Editing a helical minibinder against a bacterial YCII-related protein

The binder covered a mostly helical face of a bacterial YCII-related domain-containing protein, where charged and polar side chains surrounded a few hydrophobic ones. The structures here, and every gain or loss in binding, were computed and never checked by experiment.

Target sequence: MYLINIAVNDDISPDQHDALFARHISWFQQYFNAGKFVLIGPYSDRERAGVIIAQTASREELDAILSEDAYFPNLAQYEIREFIPKMVGSWQ

Starting binder, 68 residues: SFRREFREFADRHPALHAEFLDEAAERNLEVLRAAGEGGYREAIARLPDVFEESFADFERRNPERLAQ

The two are predicted to dock like this:
Amino acid sequence: MYLINIAVNDDISPDQHDALFARHISWFQQYFNAGKFVLIGPYSDRERAGVIIAQTASREELDAILSEDAYFPNLAQYEIREFIPKMVGSWQ
Amino acid sequence: SFRREFREFADRHPALHAEFLDEAAERNLEVLRAAGEGGYREAIARLPDVFEESFADFERRNPERLAQ
Repeated sequence: MYLINIAVNDDISPDQHDALFARHISWFQQYFNAGKFVLIGPYSDRERAGVIIAQTASREELDAILSEDAYFPNLAQYEIREFIPKMVGSWQ
Repeated sequence: SFRREFREFADRHPALHAEFLDEAAERNLEVLRAAGEGGYREAIARLPDVFEESFADFERRNPERLAQ
């Protein structure tokens, strides 16, 4: 599984931002509904930043998915960490 | 479940999947702009339901293409 930290760059003009954000949302909605993203959320303590937990067959598949994000490659920063989900709780 | 249905759609109909995503992005933009800056949090909370509604409407408009 992969943890992805996404932080959108501060220098995006307000006129561009709504259209980019709308496409960014559509991008993660499709992959959530396809079962590739299993958790998505904005950070509560940072503007225009968030976390994704992904389950893809490979890093190469993940990189292809990230390349479709409206902010990719230069309008956001992407930090990727692979991890083993040892314990997973249920949402109540 | 919607997620299962959407996965099957995306796998079976990649060209229609791309068309739907363009429509979904336009609809997301419409919802965000109608809410304005002060309404963004509440608008974002609606977008999962808006996505499902948009997909149901897309299916109603494309019955022959989906039957393949």

The binder's first helix lay by the target's Gln30 to Ala34, its second ran along the target's Asp18 to Gln30, and its third reached the target's Phe21 and Ile25. Every edit was made in the binder, and each mutant was compared with the incumbent, the best design up to that point.

1. A25M lengthened a second-helix alanine that rested against the target's Arg23. Binding was predicted to stay about where it was, so the incumbent remained. Methionine also reached the target's Ala22 and Ser26, while the binder's Phe6 lost touch with the target's Gln30. There was apparently room for a flexible side chain, but little net reward.

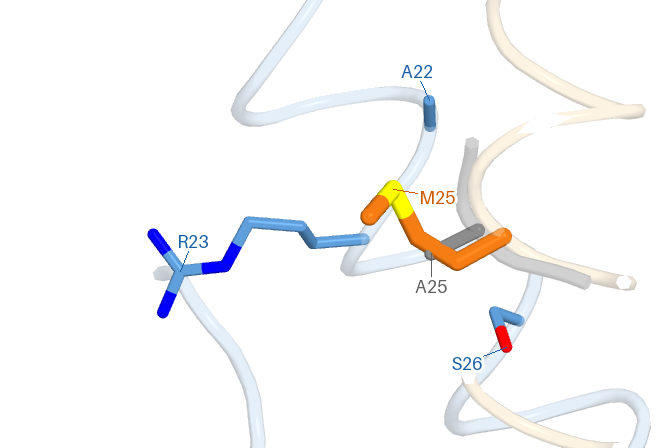
A25M beside the target's Ala22, Arg23 and Ser26, with the old side chain gray, the new one orange and target residues blue. Throughout, dashed lines are the polar contacts of just the one model drawn; only those that persist from model to model count as bonds in the text.

2. D22Q/A25R/F51R changed an aspartate salt-bridged to the target's Arg23, the alanine beside that arginine, and a third-helix phenylalanine lying against the target's Gln29 and Asn33. This mutant was expected to bind less avidly than the incumbent. It could not be placed reliably on the target. Removing a negative charge and adding a positive one near an arginine may have hurt, as may losing the ring.

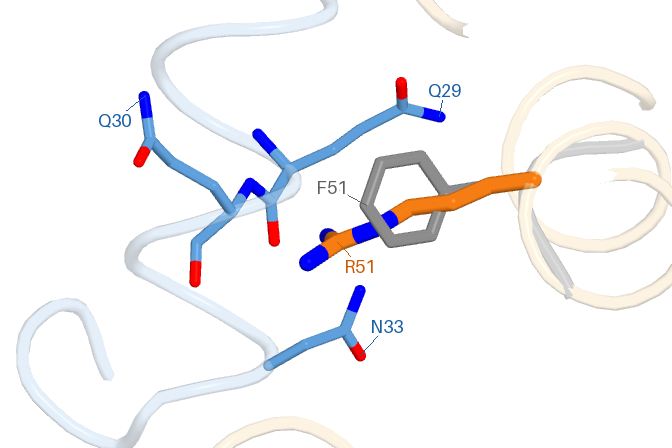
F51R, overlaid on the incumbent's pose, with the target's Gln29, Gln30 and Asn33.

3. F2R/L29I/L32F replaced a first-helix ring touching the target's Asn33 and two second-helix leucines: Leu29 met the target's Asp18, Ala19 and Ala22, and Leu32 met that same alanine. In the model, these edits disfavored complex formation. No dependable pose emerged. Branched isoleucine and bulky phenylalanine may have fitted poorly against the target helix, though no edit was isolated.

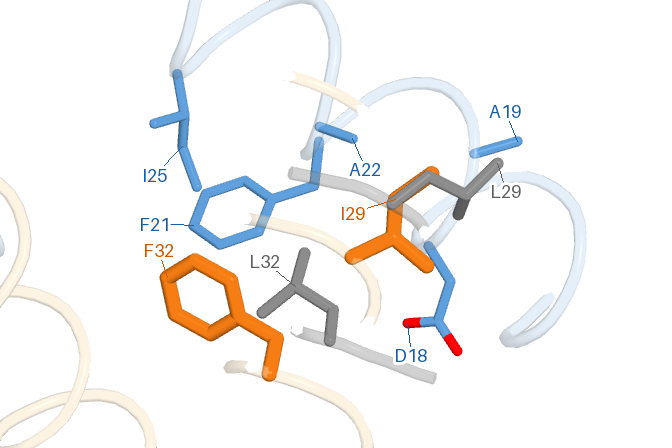
L32F and L29I near the target's Asp18, Ala19, Phe21, Ala22 and Ile25.

4. F6I/L29Q/L47F altered Leu29 again, along with Phe6, which touched the target's Gln30 and Asn33, and Leu47, which lay against the target's Ile25 and hydrogen-bonded through its backbone to the target's Gln29. Predicted binding got worse, and the pose was uncertain. Hydrophobic contacts had changed on all three helices, so the cause could not be located.

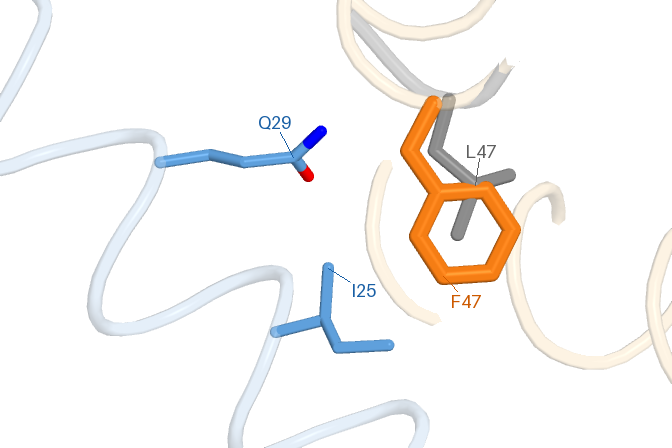
L47F, overlaid on the incumbent's pose, with the target's Ile25 and Gln29.

5. L21Q/N28H/R33Y fell within the second helix. Leu21 had touched the target's Gln30 and made a backbone hydrogen bond to its Ser26, Asn28 had hydrogen-bonded to the target's Gln29 and Ala22 backbone, and Arg33 had only grazed the target's Asp18. The mutant was expected to bind about as avidly as the incumbent, and was not kept. Gln21 hydrogen-bonded to the target's Gln30 and Glu68, His28 kept the bond to Gln29 and spread over the target's Ala22, Ile25 and Ser26, and Tyr33 found no lasting partner. Position 21 apparently accepted a polar residue.

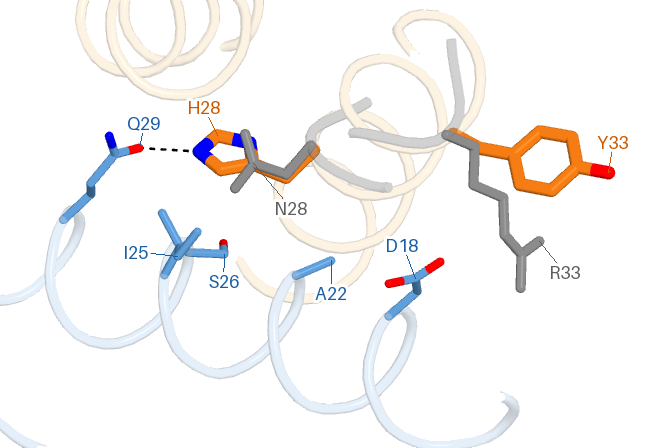
N28H and R33Y with the target's Asp18, Ala22, Ile25, Ser26 and Gln29.

6. F2V/H17F/L29I changed the ring at the target's Asn33, a second-helix histidine that brushed the target's Gln30, and the leucine by the target's Ala19. Complex formation was computed to be less favorable, with no trustworthy pose. Valine and isoleucine both branch close to the backbone and suit helices less well, which may have contributed.

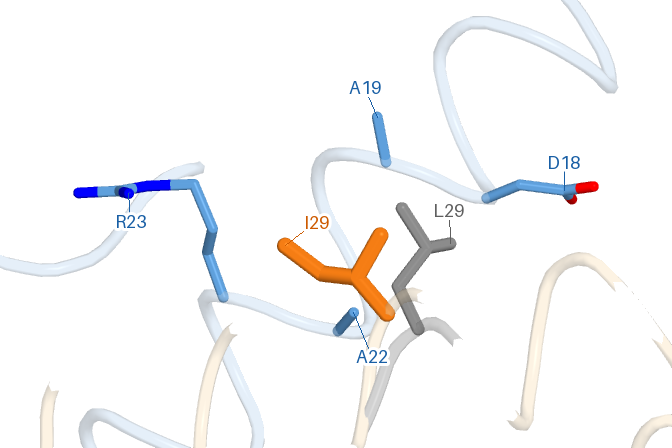
L29I with the target's Asp18, Ala19, Ala22 and Arg23.

7. L47N put a small amide in place of the leucine against the target's Ile25. Binding was predicted to weaken, and the model could not settle on a complex. This single edit suggested that Ile25 needed a nonpolar partner, although asparagine's poor helix propensity could also have mattered.

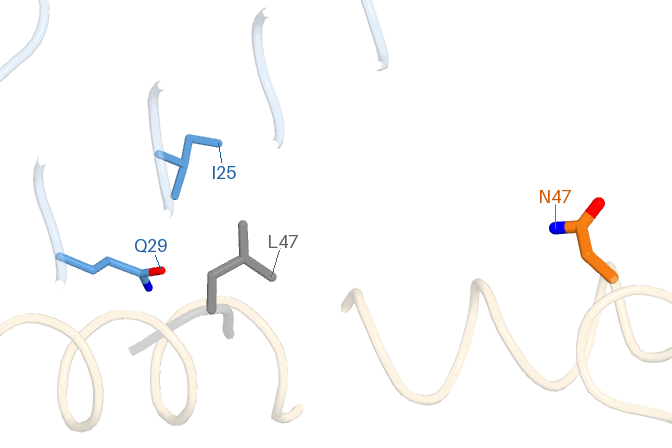
L47N, overlaid on the incumbent's pose, with the target's Ile25 and Gln29.

8. F2I/F6I/A25G replaced both first-helix rings at the target's Asn33 and the alanine by its Arg23. The mutant was expected to bind less avidly than the incumbent. Its placement was unreliable. Isoleucines lack the flat faces that can cover amide side chains, and glycine can loosen a helix, so either change was a plausible cause.

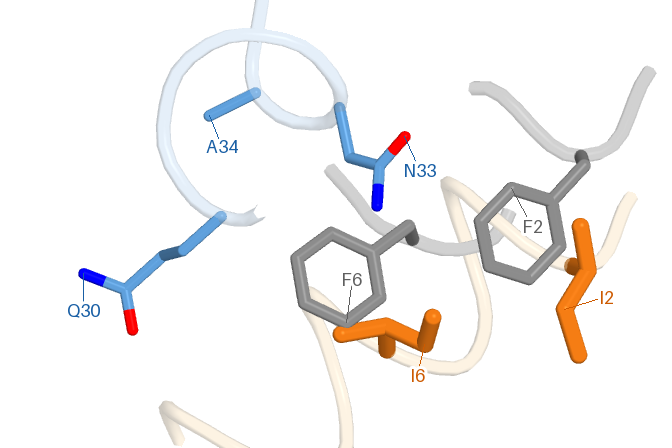
F6I and F2I beside the target's Gln30, Asn33 and Ala34.

9. L21K/Y40R/F51Y changed the leucine at the target's Gln30, a third-helix tyrosine hydrogen-bonded to the target's Asp18, and the ring at the target's Gln29 and Asn33. In the model, the edits favored complex formation, and this mutant became the incumbent. Lys21 kept the Gln30 contact and formed a salt bridge with the target's Glu68, Arg40 formed one with Asp18, and Tyr51 kept the old ring's partners. Charge pairing was a likely explanation, though no edit was tested alone.

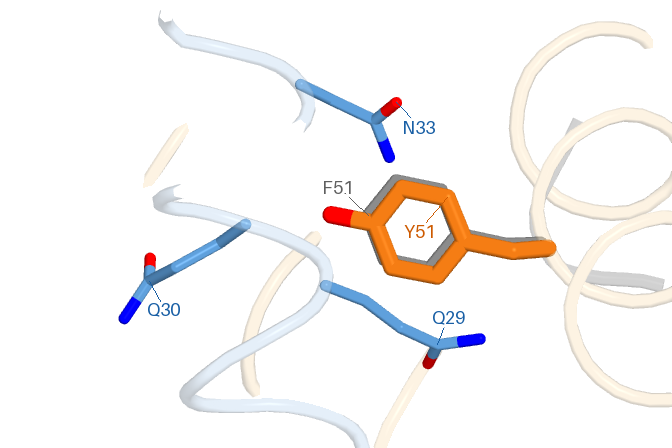
F51Y with the target's Gln29, Gln30 and Asn33.

10. R40I exchanged the arginine paired with the target's Asp18 for a branched hydrocarbon. Predicted binding got worse, and no reliable pose was found. Tyrosine and arginine could each donate a hydrogen bond to the aspartate, whereas isoleucine could not, which probably explained the loss.

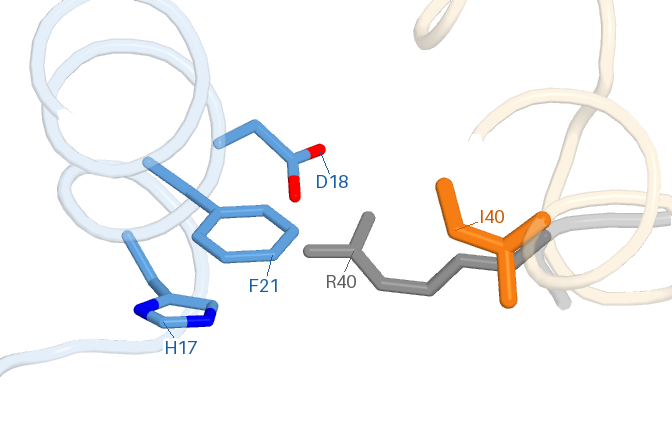
R40I near the target's His17, Asp18 and Phe21.

11. F6E/K21M/L32F altered the ring on the target's Asn33, the lysine paired with its Glu68, and the leucine on its Ala22. The mutant was expected to bind less avidly than the incumbent. The complex was too uncertain to read. Methionine could not keep the salt bridge, but the charge at position 6 or the bulk at 32 might equally have been responsible.

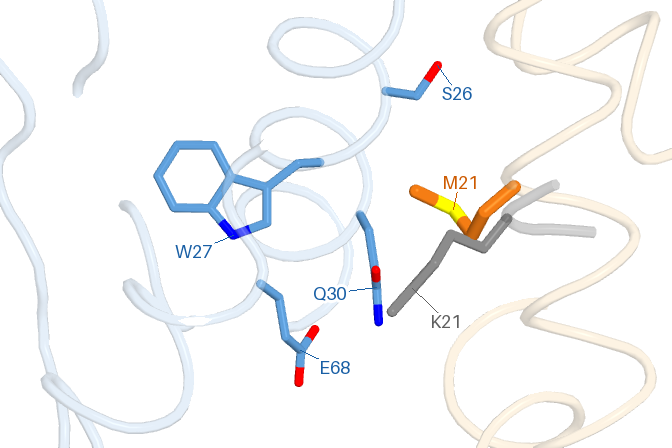
K21M with the target's Ser26, Trp27, Gln30 and Glu68.

12. R3M/K21A/L29S replaced a first-helix arginine hydrogen-bonded to the backbone of the target's Phe32, the lysine at the target's Glu68, and the leucine by the target's Ala19. Complex formation was computed to be less favorable, and the binder had no well-defined position. Neither methionine nor alanine could supply the old polar interactions, a possible but unseparated cause.

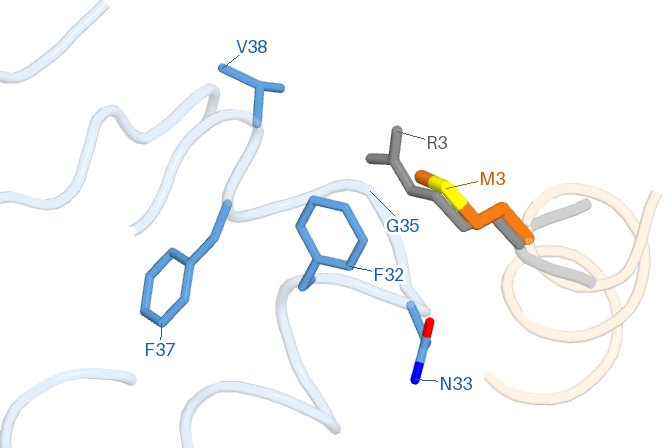
R3M near the target's Phe32, Asn33, Gly35, Phe37 and Val38.

13. K21H/A25I/N28D changed the same lysine, the alanine now touching the target's Arg23 and backbone-bonded to its Ser26, and the asparagine hydrogen-bonded to its Gln29. Binding was predicted to get much worse, with no credible pose. Histidine, shorter and mostly neutral, may have missed the target's Glu68, while isoleucine may have crowded a spot that had accepted unbranched methionine.

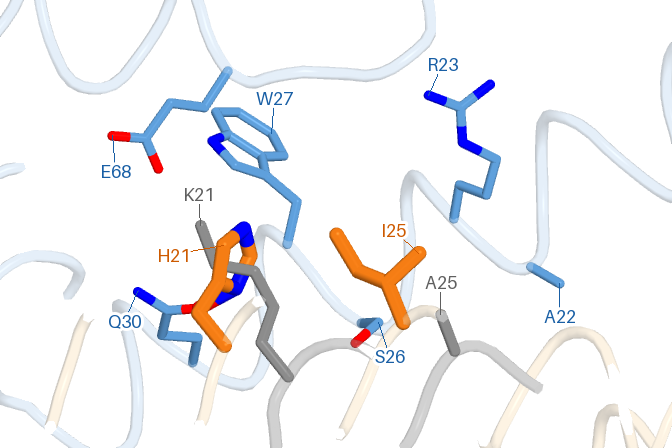
K21H and A25I with the target's Ala22, Arg23, Ser26, Trp27, Gln30 and Glu68.

14. A24G removed a second-helix methyl group that only skimmed the target's Ser26. The mutant was expected to bind about as avidly as the incumbent, which stayed in place. Glycine was just as peripheral, so the methyl probably contributed little. The binder's Phe6 and Tyr51 gained contact with the target's Gln30, without evident benefit.

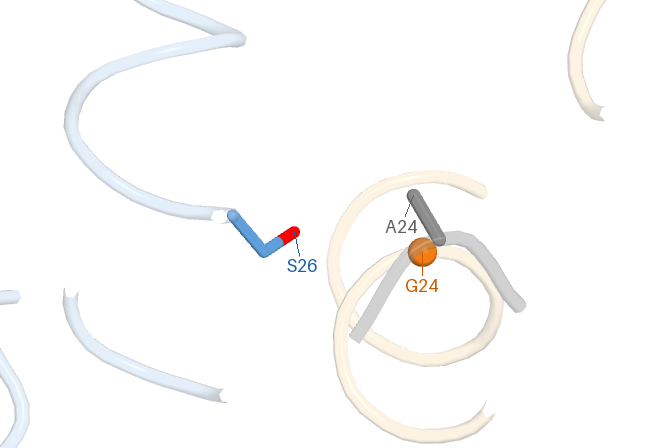
A24G beside the target's Ser26.

15. A25Q/N28Q/I44F enlarged the alanine by the target's Arg23, the asparagine at its Ala22 and Gln29, and a third-helix isoleucine against its Phe21. In the model, these edits strongly disfavored complex formation. No pose could be trusted. Their combined bulk may have held the helices apart, although larger residues at 25 and 28 had been tolerated separately.

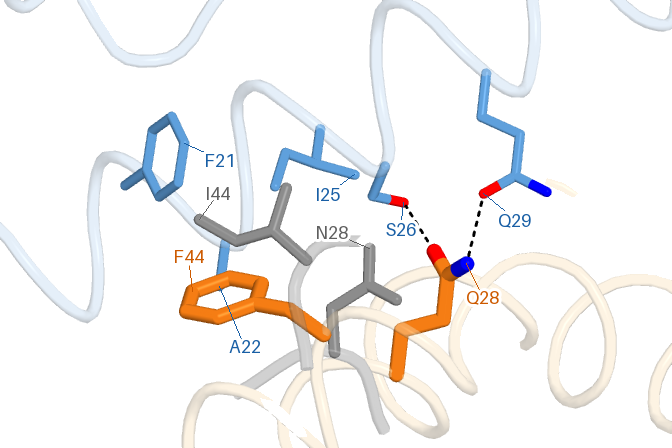
N28Q and I44F with the target's Phe21, Ala22, Ile25, Ser26 and Gln29.

16. H17N replaced the histidine that brushed the target's Gln30 with a smaller amide. Predicted binding got much better, making this the incumbent. Asparagine still hardly reached Gln30; the binder's Phe6 regained contact with that residue, Lys21 lost it, and Ala25 lost its bond to the target's Ser26. These small shifts did not explain so large a gain.

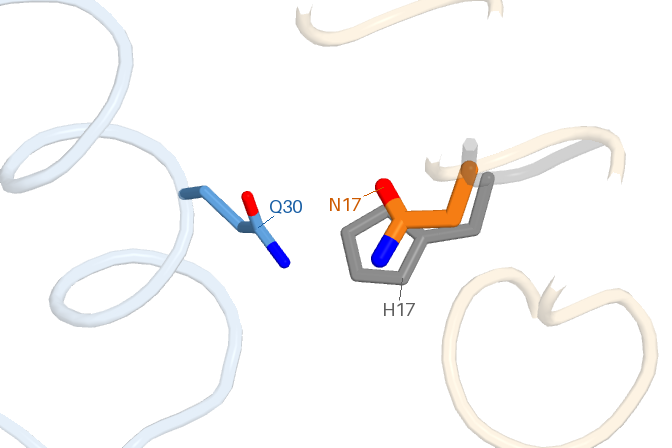
H17N beside the target's Gln30.

17. Y51F removed the hydroxyl from the ring at the target's Gln29 and Asn33, restoring the starting residue. The mutant was expected to bind more avidly than the incumbent and replaced it. Phe51 also reached the target's Gln30, as did a new hydrogen bond from the binder's Asn17 and a renewed contact from Lys21. The plain ring seemed to sit better, suggesting that the gain in mutant 9 had come from its other edits.

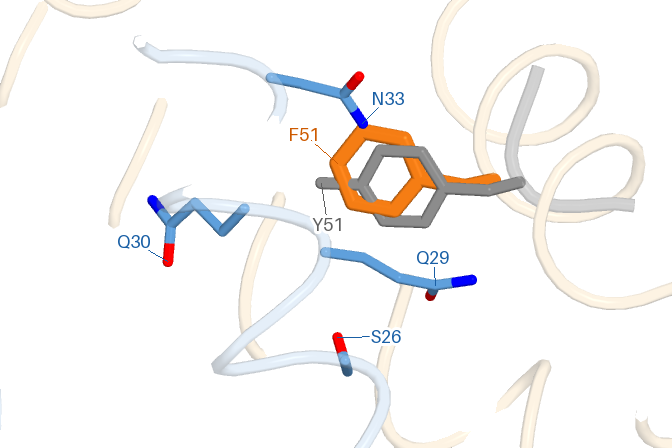
Y51F with the target's Ser26, Gln29, Gln30 and Asn33.

18. E26D/N28S/L29A shortened three second-helix residues: a glutamate with no stable target partner, the asparagine bonded to the target's Gln29 and Ala22 backbone, and the leucine over the target's Asp18, Ala19 and Ala22. Complex formation was computed to be more favorable, and all three edits were carried forward. Asp26 formed a salt bridge with the target's Arg23 and Ala29 lay against it, while Ser28 made only glancing contact. The binder's Leu32 and Arg40 settled against Asp18. The new charge pair or a closer fit may have outweighed the lost hydrogen bonds.

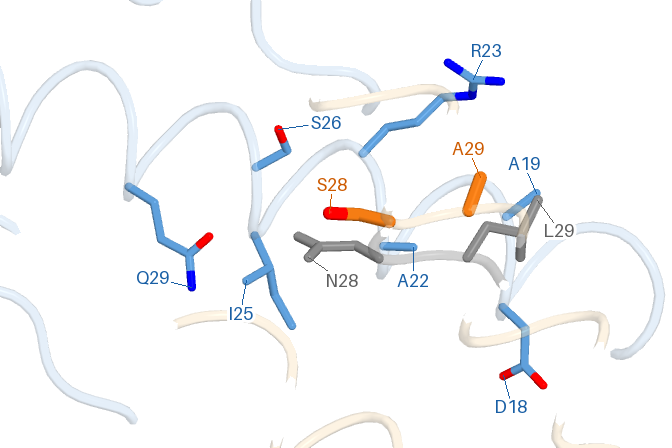
L29A and N28S with the target's Asp18, Ala19, Ala22, Arg23, Ile25, Ser26 and Gln29.

19. N17T/P48H/F51S changed the asparagine bonded to the target's Gln30, a third-helix proline grazing its Gln29, and the ring across its Gln29, Gln30 and Asn33. Binding was predicted to get much worse, and the pose was undetermined. Serine could not cover the ring's surface, and threonine may have disturbed the sensitive position 17.

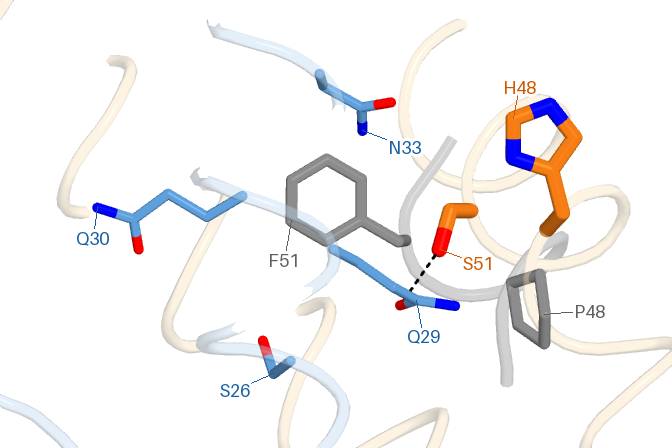
F51S and P48H with the target's Ser26, Gln29, Gln30 and Asn33.

The best design was mutant 18, which carried H17N/L21K/E26D/N28S/L29A/Y40R. It had a confidently modelled interface and was predicted to bind far better than the starting design.

Final binder: SFRREFREFADRHPALNAEFKDEAADRSAEVLRAAGEGGRREAIARLPDVFEESFADFERRNPERLAQ

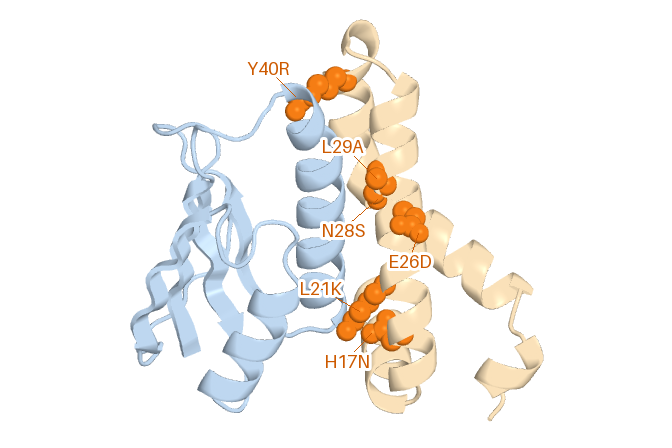
The final complex, with the target pale blue, the binder pale orange and side chains that differ from the start as orange spheres.

The predictions favored nonpolar cover for the target's helical face, flanked by matching charges. The binder's Phe2, Phe6 and Phe51 covered the target's Asn33 and nearby residues, while Leu32, Ile44 and Leu47 met the target's Ala22, Phe21 and Ile25, respectively. The binder's Lys21, Asp26 and Arg40 paired with the target's Glu68, Arg23 and Asp18, and Arg3 bonded to the backbone of the target's Phe32. Small residues at binder positions 25, 28 and 29 suited the best design, though 28 and 29 improved only within a group of edits.

Single edits gave the clearest guidance on the binder: the predictions favored asparagine over histidine at 17, phenylalanine over tyrosine at 51, leucine over asparagine at 47, and arginine over isoleucine at 40. On the weaker evidence of combined edits, they also argued against removing the aromatic rings or enlarging several interface residues at once.